Mutating a nanobody against a bacterial DUF4258 domain-containing protein

The target was a bacterial DUF4258 domain-containing protein: MNFRISQHALDEIQRRAIPFNLLKSVLEKPQQIIPEKNGRHAYQSQVDFGSGKFFLLRAIVADDNDPAVVVTVYRTRKIKKYWKTL

The starting nanobody, numbered sequentially rather than by an antibody scheme, was: EVQLVESGGGVVQPGGSLRLSCAASGFTRSNGPMYWYRQAAGIERELIARIGPSGDTVYVDSVKGRFTISRDNSENTMYLQMNSLRAEDTGLYYCAKKADPSRSKSDRIWGQGTLVTVSS

Backbone model:
Amino acid sequence: MNFRISQHALDEIQRRAIPFNLLKSVLEKPQQIIPEKNGRHAYQSQVDFGSGKFFLLRAIVADDNDPAVVVTVYRTRKIKKYWKTL
Amino acid sequence: EVQLVESGGGVVQPGGSLRLSCAASGFTRSNGPMYWYRQAAGIERELIARIGPSGDTVYVDSVKGRFTISRDNSENTMYLQMNSLRAEDTGLYYCAKKADPSRSKSDRIWGQGTLVTVSS
């Protein structure tokens, strides 16, 4: 699927030092896609940013239209809050 | 009024196949993206597959290669072909579609769900 990255998401990627290869992997092969507010979805995967510690990388996507728009991107250690398991 | 109706759920052995259908009615406008969600017991609903108006698709990794989403060219019907089913695929399957694809913030319409049970 084609993605356009919003200016806000580009700024967040730079500010948070998110590697583009990790973002690409989450957008192309998300481990989970979770509904979010305003009809958006969180494309998310647990990833190692190189330190041996896993974070949840979340891309908030407006995918109602083509191309889908990456609205923002962040990483978090709060995996239990966002990760869907059973 | 606007309505989505899922069908095709059932009980199947591991390794088996099912084909789900989602019939949309009452929508007044052109195609928008359509979605399949899965809800297993004790888990919030997750999106497992999306098909856009141009036929582009997204799958979560756990179903990629096993499930195929498609839509009828005559529109308003979407399918999910589920192959190589596993016990963890058990759950309620919902389809969804945006109520008004011309409006960026229109509500998403949900079906009632169809139950898929994969058990030996």
């Amino acid at each position: 699927m084609n993605f356009r990255i919003s200016q806000h998401a580009l700024d967040e990627i730079q500010r948070r030092a998110i590697p583009f290869n990790l973002l690409k992997s989450v957008l192309e092969k998300p481990q989970q896609i979770i509904p979010e507010k305003n009809g958006r979805h969180a494309y998310q995967s647990q990833v190692d940013f190189g330190s041996g510690k896993f974070f949840l990388l979340r891309a908030i996507v407006a995918d109602d239209n083509d191309p889908a728009v990456v609205v923002t991107v962040y990483r978090t250690r709060k995996i239990k809050k966002y990760w869907k398991t059973l | 009024e606007v309505q989505l109706v899922e069908s095709g759920g059932g009980v199947v052995q591991p390794g088996g196949s099912l084909r789900l259908s989602c019939a949309a009615s009452g929508f007044t406008r052109s195609n928008g993206p359509m979605y399949w969600y899965r809800q297993a017991a004790g888990i919030e609903r997750e999106l497992i597959a999306r098909i856009g108006p141009s036929g582009d698709t997204v799958y979560v990794d756990s179903v990629k290669g096993r499930f195929t989403i498609s839509r009828d060219n005559s529109e308003n019907t979407m399918y999910l072909q589920m192959n190589s089913l596993r016990a963890e695929d058990t759950g309620l399957y919902y389809c969804a579609k945006k109520a008004d694809p011309s409006r960026s913030k229109s509500d998403r319409i949900w079906g009632q769900g169809t139950l898929v049970t994969v058990s030996s």

All structures and binding effects were predicted from computer-built interfaces, and none was measured.

The first mutant combined Pro33Val in the nanobody's CDR1 with Arg108Trp in CDR3. Pro33 had rested against target Asp64, while Arg108 had formed a salt bridge with that aspartate and a hydrogen bond to the backbone of target Gly39. Introducing the pair gave essentially no shift in predicted binding, so the starting design remained the incumbent, the best design so far. Val33 still lay against Asp64, and Trp108 traded the arginine's polar bonds for packing on Gly39. Elsewhere, nanobody Tyr35 gained a hydrogen bond to target Asp63 and Val58 reached target Pro30, so gains and losses may have cancelled.

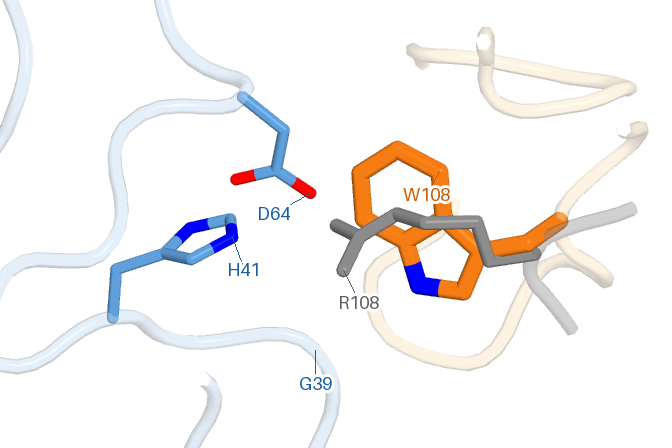
Arg108Trp is shown with the old side chain in gray, the new one in orange, and target Gly39, His41 and Asp64 in blue. Each close-up shows one of several predicted models, with close polar atoms joined by dashes; the text follows the consensus of the predictions, so the two can differ.

The second mutant carried Arg108Trp alone, again replacing the arginine bonded to target Gly39 and Asp64. Its predicted binding was worse than that of the incumbent, and it could not be placed reliably on the target. Losing a positive charge beside an aspartate was a plausible cause. The comparison suggested that Pro33Val had compensated in the first mutant, although the valine's own contact did not explain how.

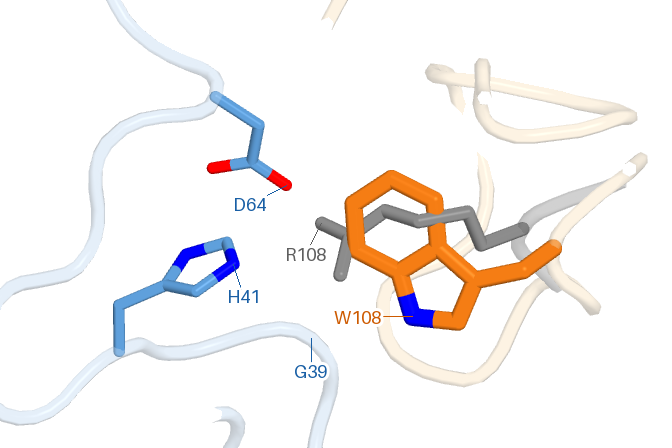
Arg108Trp on its own is shown with target Gly39, His41 and Asp64.

Lys98His changed a CDR3 lysine that lay against target Asp64 and formed a salt bridge with it. The calculation gave reason to expect weaker binding, and no dependable structure of the complex emerged. Histidine is shorter than lysine and mostly uncharged at neutral pH, which probably made it a poorer partner for the carboxylate.

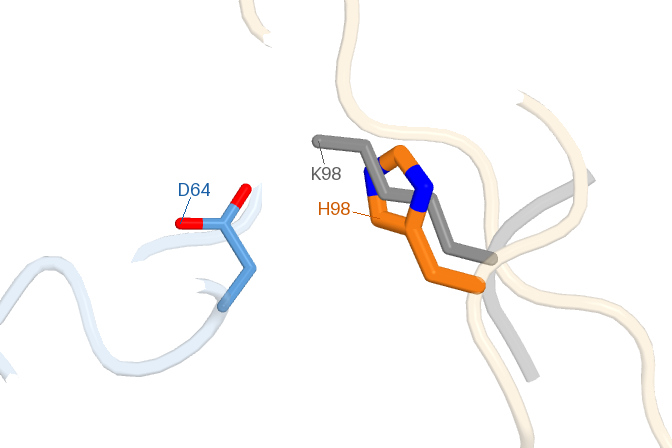
Lys98His is shown with target Asp64.

Thr57Phe replaced a CDR2 threonine that only grazed target Met1. According to the model, binding moved downward relative to the incumbent. The mutant's position on the target was uncertain, and the threonine's marginal contact offered little explanation for the decline.

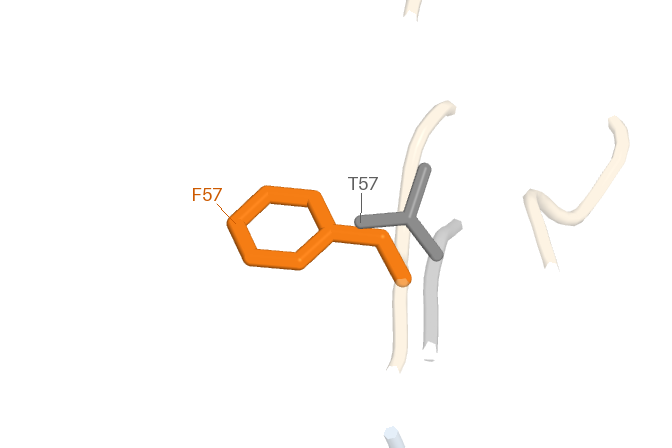
Thr57Phe is shown with no target residue close enough to draw.

Arg108Thr put a small polar residue in place of the arginine that reached target Gly39 and Asp64. The complex was predicted to bind less tightly than that of the incumbent, and its geometry was unresolved. A large neutral residue and a small one had now each fared worse as single mutations, which pointed to a need for arginine's charge and hydrogen-bonding ability.

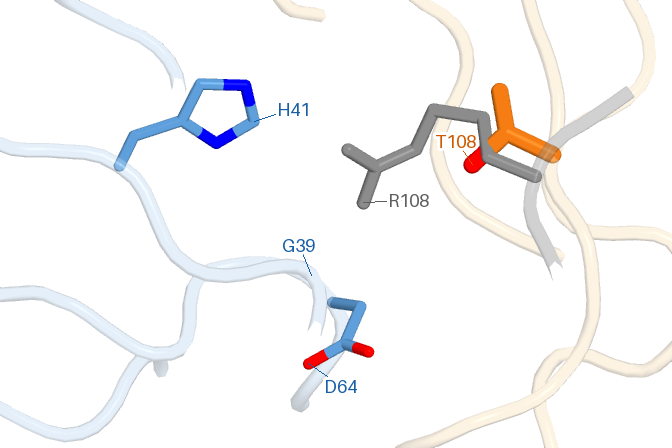
Arg108Thr is shown with target Gly39, His41 and Asp64.

Arg29Phe altered a CDR1 residue that had no persistent contact with the target. As a result of the mutation, computed affinity decreased, and the model settled on no convincing arrangement. No lost contact accounted for this, though an effect on loop shape or overall charge was possible.

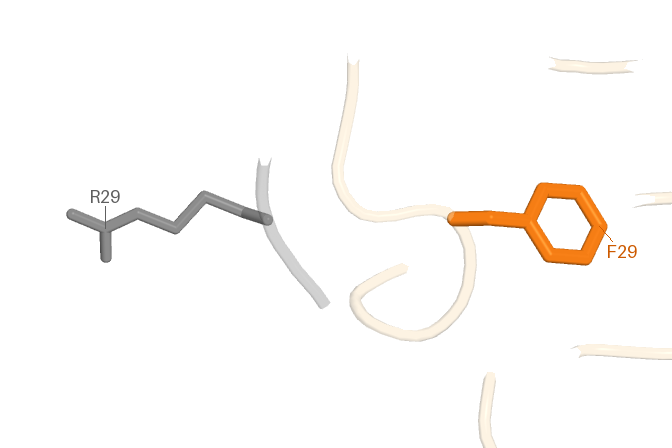
The Arg29Phe mutant is laid onto the earlier design's pose, with no target residue near enough to draw.

Val58Phe placed an aromatic ring in CDR2, where valine had packed against target Met1 and Tyr43. Introducing it brought a decline in predicted binding. With no trustworthy structure, the reason could only be inferred: the broad, rigid ring may have been too bulky for the space beside those target residues.

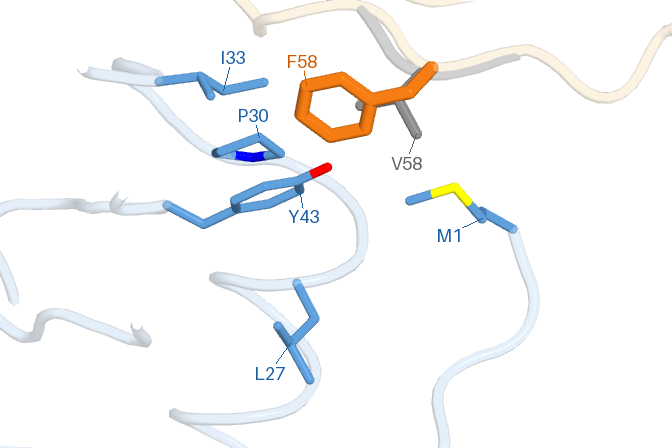
The Val58Phe mutant is laid onto the earlier design's pose beside target Met1, Leu27, Pro30, Ile33 and Tyr43.

Arg50Ser and Tyr59Asp were made together in CDR2. Arg50 had lain against target Met1 and Asp63, engaging the aspartate through both a salt bridge and a hydrogen bond to its backbone, whereas Tyr59 had merely brushed target Pro30. Modelled binding was worse than that of the incumbent, and no clear binding mode was found. Removing the arginine's interactions while adding negative charge toward an acidic surface was a likely reason, but the two mutations' effects could not be separated.

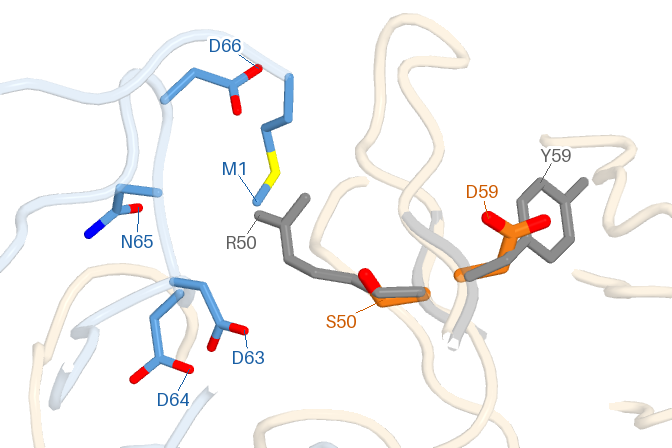
The mutant carrying Arg50Ser and Tyr59Asp is laid onto the earlier design's pose beside target Met1, Asp63, Asp64, Asn65 and Asp66.

Val58Leu lengthened the nanobody side chain that sat against target Met1 and Tyr43. There was reason to expect stronger binding, and this mutant became the incumbent. Leu58 kept both contacts and also reached target Ile33, although nanobody Val60 lost its own contact with Ile33 and Ser54 lost a hydrogen bond to target Asp66. Taken with Val58Phe, the result suggested a hydrophobic site that valine underfilled and that accommodated a flexible aliphatic chain better than a ring.

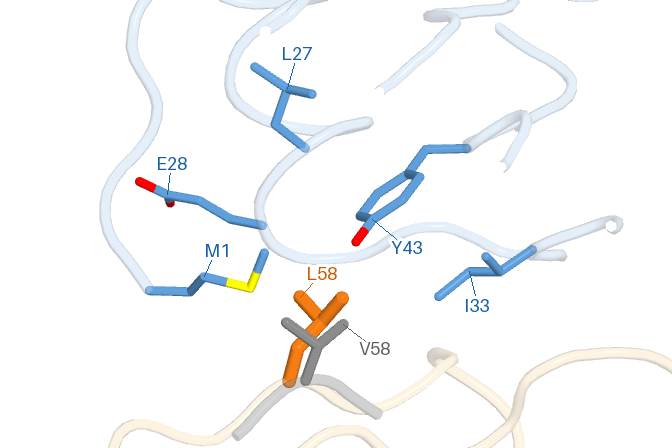
Val58Leu is shown with target Met1, Leu27, Glu28, Ile33 and Tyr43.

Ser106Gly, made on the Leu58 background, removed a CDR3 side chain that had no regular partner on the target. In the model, binding moved upward, and the mutation was carried forward. Gly106 made no lasting contact either, and the only addition was between framework Ile43 and target Thr85. Glycine's backbone freedom may have eased the loop's conformation, but the contacts did not establish a cause.

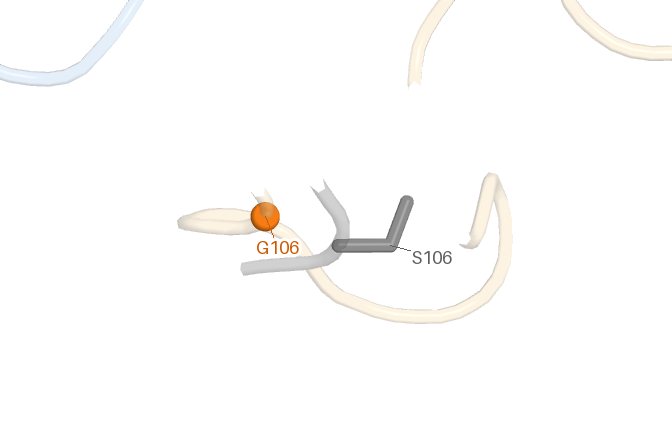
Ser106Gly is shown with no target residue within drawing distance.

The next mutant paired Met34Arg in CDR1 with Asp56Ser in CDR2. Met34 had made no consistent contact with the target, while Asp56 had held its negative charge close to that of target Asp66. The complex was predicted to bind more tightly than that of the incumbent, and both mutations were kept alongside Leu58 and Gly106.

Ser56 formed a hydrogen bond to Asp66, while Arg34 found no stable partner on the target. Nearby, nanobody Pro53 came to rest on target Asp66, Arg50 bonded to the backbone of target Asn65, and Tyr35 moved its hydrogen bond from target Asp64 to Asp63. Leu58 lost its contact with target Ile33. Exchanging a repulsion for a hydrogen bond was a chemically reasonable explanation, but neither mutation was tested alone, so the credit belonged to the pair.

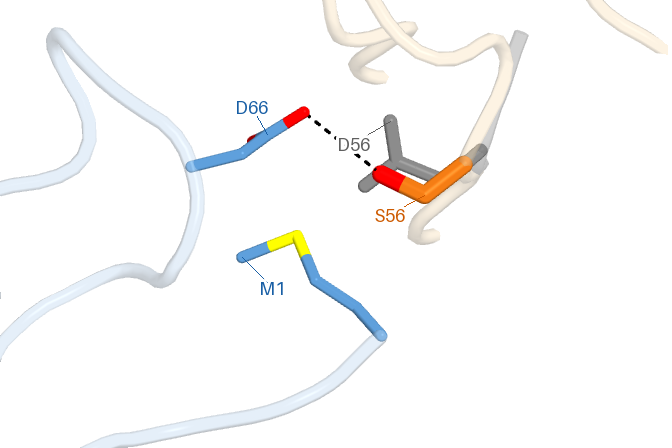
Asp56Ser is shown with target Met1 and Asp66.

Ser102Asp added a negative charge at a CDR3 position that did not steadily engage the target. Following this mutation, predicted affinity roughly held, and the incumbent was retained. Asp102 likewise stayed out of contact, which probably explained why its charge mattered so little.

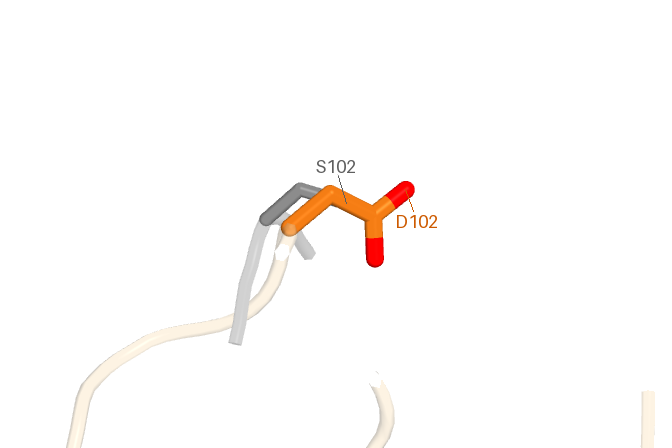
Ser102Asp is shown with no target residue close enough to include.

Arg108Trp was then made in the current incumbent, where the arginine packed against target Gly39, bonded to its backbone, and formed salt bridges with target Asp63 and Asp64. Introducing tryptophan produced a decline in computed binding. Trp108 leaned on target His41 but reproduced none of those interactions. Among other shifts, nanobody Lys98 took over the bond to Gly39, while Tyr35 and Arg50 lost bonds to the backbones of target Asp63 and Asn65, respectively. Aromatic packing apparently could not replace the charge pairing.

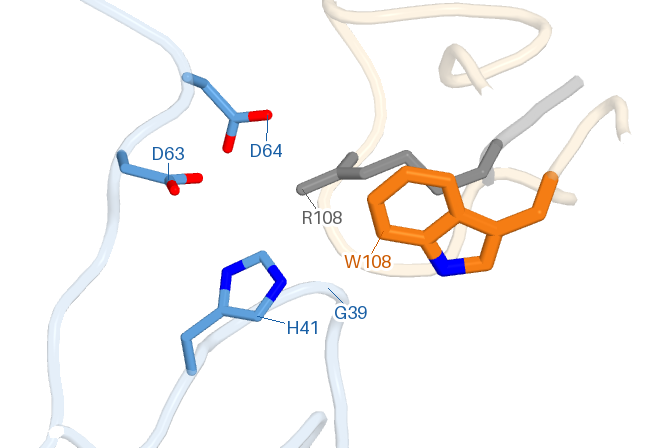
Arg108Trp is shown with target Gly39, His41, Asp63 and Asp64.

Lys98His was also revisited on this background, in which the lysine touched target Asp64 without a salt bridge. Predicted binding after the mutation was worse than that of the incumbent. His98 still touched Asp64 and nanobody Lys105 reached target Asn38, but Arg108 lost its salt bridge to target Asp63. Across both backgrounds, lysine seemed useful for keeping positive charge near the aspartates, even without a direct ion pair.

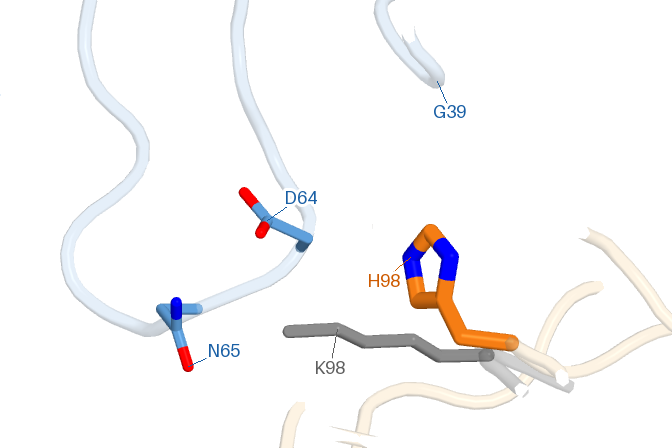
Lys98His is shown with target Gly39, Asp64 and Asn65.

Gly52His added a side chain at a CDR2 position in only glancing contact with target Asp66. The prediction gave reason to expect far weaker binding, and no credible placement of the nanobody was obtained. There may have been no room for a ring here, or the loop may have needed a backbone conformation that glycine adopts most easily.

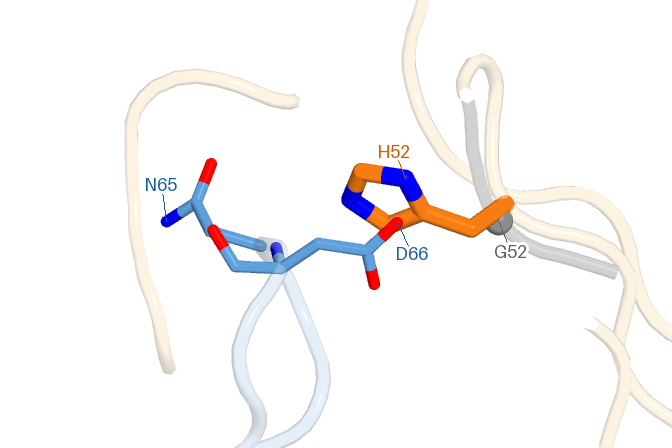
The Gly52His mutant is laid onto the earlier design's pose beside target Asn65 and Asp66.

Arg108Asn substituted a short, neutral amide for the arginine that engaged target Gly39, Asp63 and Asp64. By the model's estimate, binding moved sharply downward. Asn108 made no sustained contact with the target, and nanobody Lys98 left target Asp64 while gaining a bond to the Gly39 backbone. Tyr35 also lost its bond to the backbone of target Asp63. As with threonine, polarity without length or charge appeared insufficient.

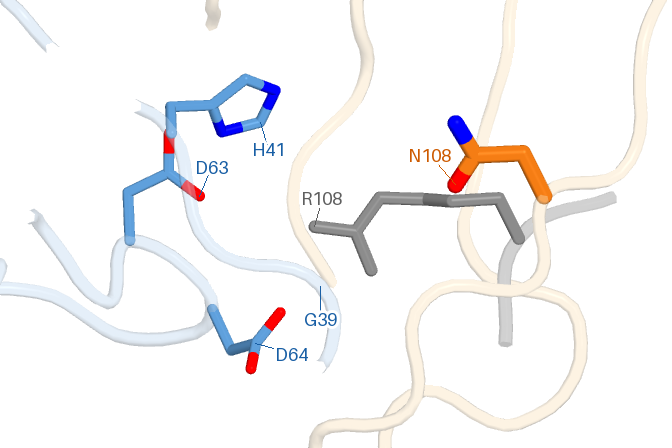
Arg108Asn is shown with target Gly39, His41, Asp63 and Asp64.

Tyr35His changed a CDR1 tyrosine that packed against target His41 and hydrogen-bonded to both the side chain and the backbone of target Asp63. The complex was computed to bind less tightly than that of the incumbent. His35 only skimmed target His41, Asp63 and Asp64. Although CDR2 picked up contacts elsewhere, nanobody Pro33 lost its packing on Asp64, Arg50 its packing on Asp63, and Arg108 its salt bridge to Asp63. Histidine was probably too short to span the site as tyrosine had.

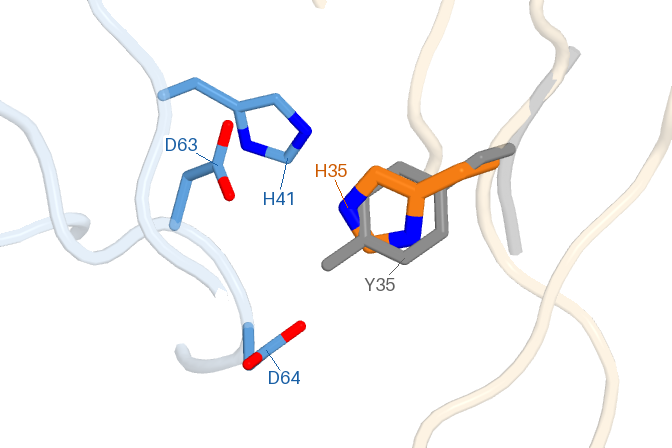
Tyr35His is shown with target His41, Asp63 and Asp64.

Pro33His replaced the CDR1 proline that sat against target Asp64. As a result, predicted affinity decreased greatly. His33 itself touched target Asp64 and Asn65 and hydrogen-bonded to target Asp66, but nanobody Tyr35 lost its bonds to target Asp63, and Pro53 came away from Asp66. Since compact valine had been tolerated in the first mutant, the larger ring may have made its contacts at the expense of more valuable ones nearby.

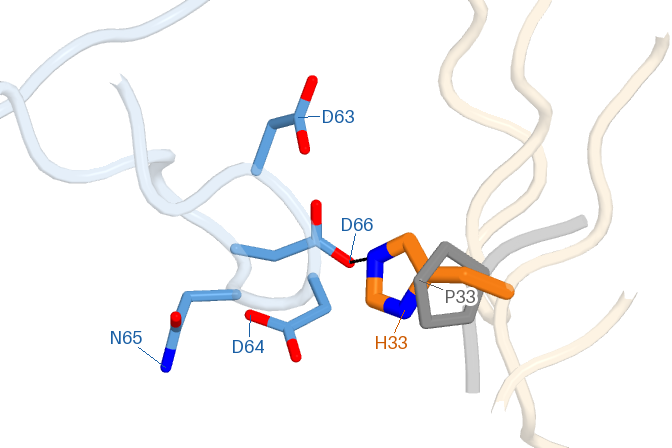
Pro33His is shown with target Asp63, Asp64, Asn65 and Asp66.

The best design overall carried Met34Arg, Asp56Ser, Val58Leu and Ser106Gly. It was predicted to bind far better than the starting nanobody, through an interface modelled with moderate confidence.

Its sequence was: EVQLVESGGGVVQPGGSLRLSCAASGFTRSNGPRYWYRQAAGIERELIARIGPSGSTLYVDSVKGRFTISRDNSENTMYLQMNSLRAEDTGLYYCAKKADPSRSKGDRIWGQGTLVTVSS

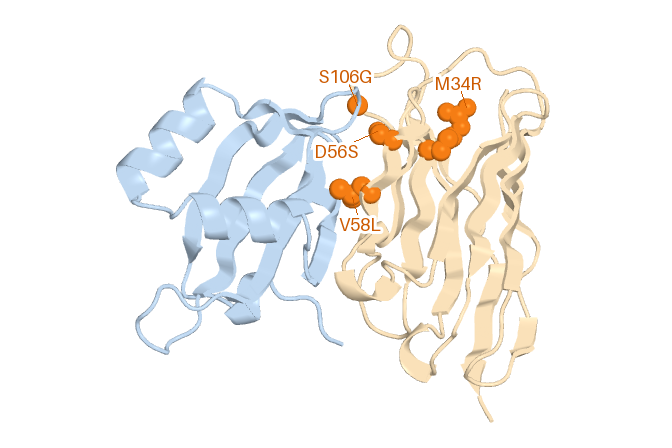
The whole final complex is shown with the target in pale blue, the nanobody in pale orange, and the side chains that differ from the start as orange spheres.

Taken together, the predictions favored a binder that met the target's acidic loop, Asp63 to Asp66, with positive charges and hydrogen-bond donors. On the nanobody, Arg108 paired with target Asp63 and Asp64, Lys98 lay against Asp64, and Arg50, in the final model, paired with Asp66 while bonding to the loop's backbone. Tyr35 supplied an aromatic ring for target His41 and a hydroxyl for Asp63. Small, neutral Ser54 and Ser56 donated hydrogen bonds to Asp66, although Ser56 was only ever assessed together with Arg34.

Beside that loop, the predictions preferred a medium-sized aliphatic residue, leucine, at nanobody position 58 against target Met1 and Tyr43. They also preferred glycine at position 106, for no evident structural reason. The framework completed the interface, with Tyr37, Leu47, Val60 and Asp61 lying along target Lys29 to Pro35 and His41, and Ile43 and Glu44 meeting target Leu86 and Lys84, but none of these positions was varied.

The predictions argued against neutral replacements for nanobody Arg108 or Lys98, a shorter ring at position 35, and bulky rings at positions 29, 33, 52, 57 and 58. More tentatively, because the evidence came from double mutants, they favored keeping Arg50 and Tyr59 and avoiding an acidic side chain opposite target Asp66.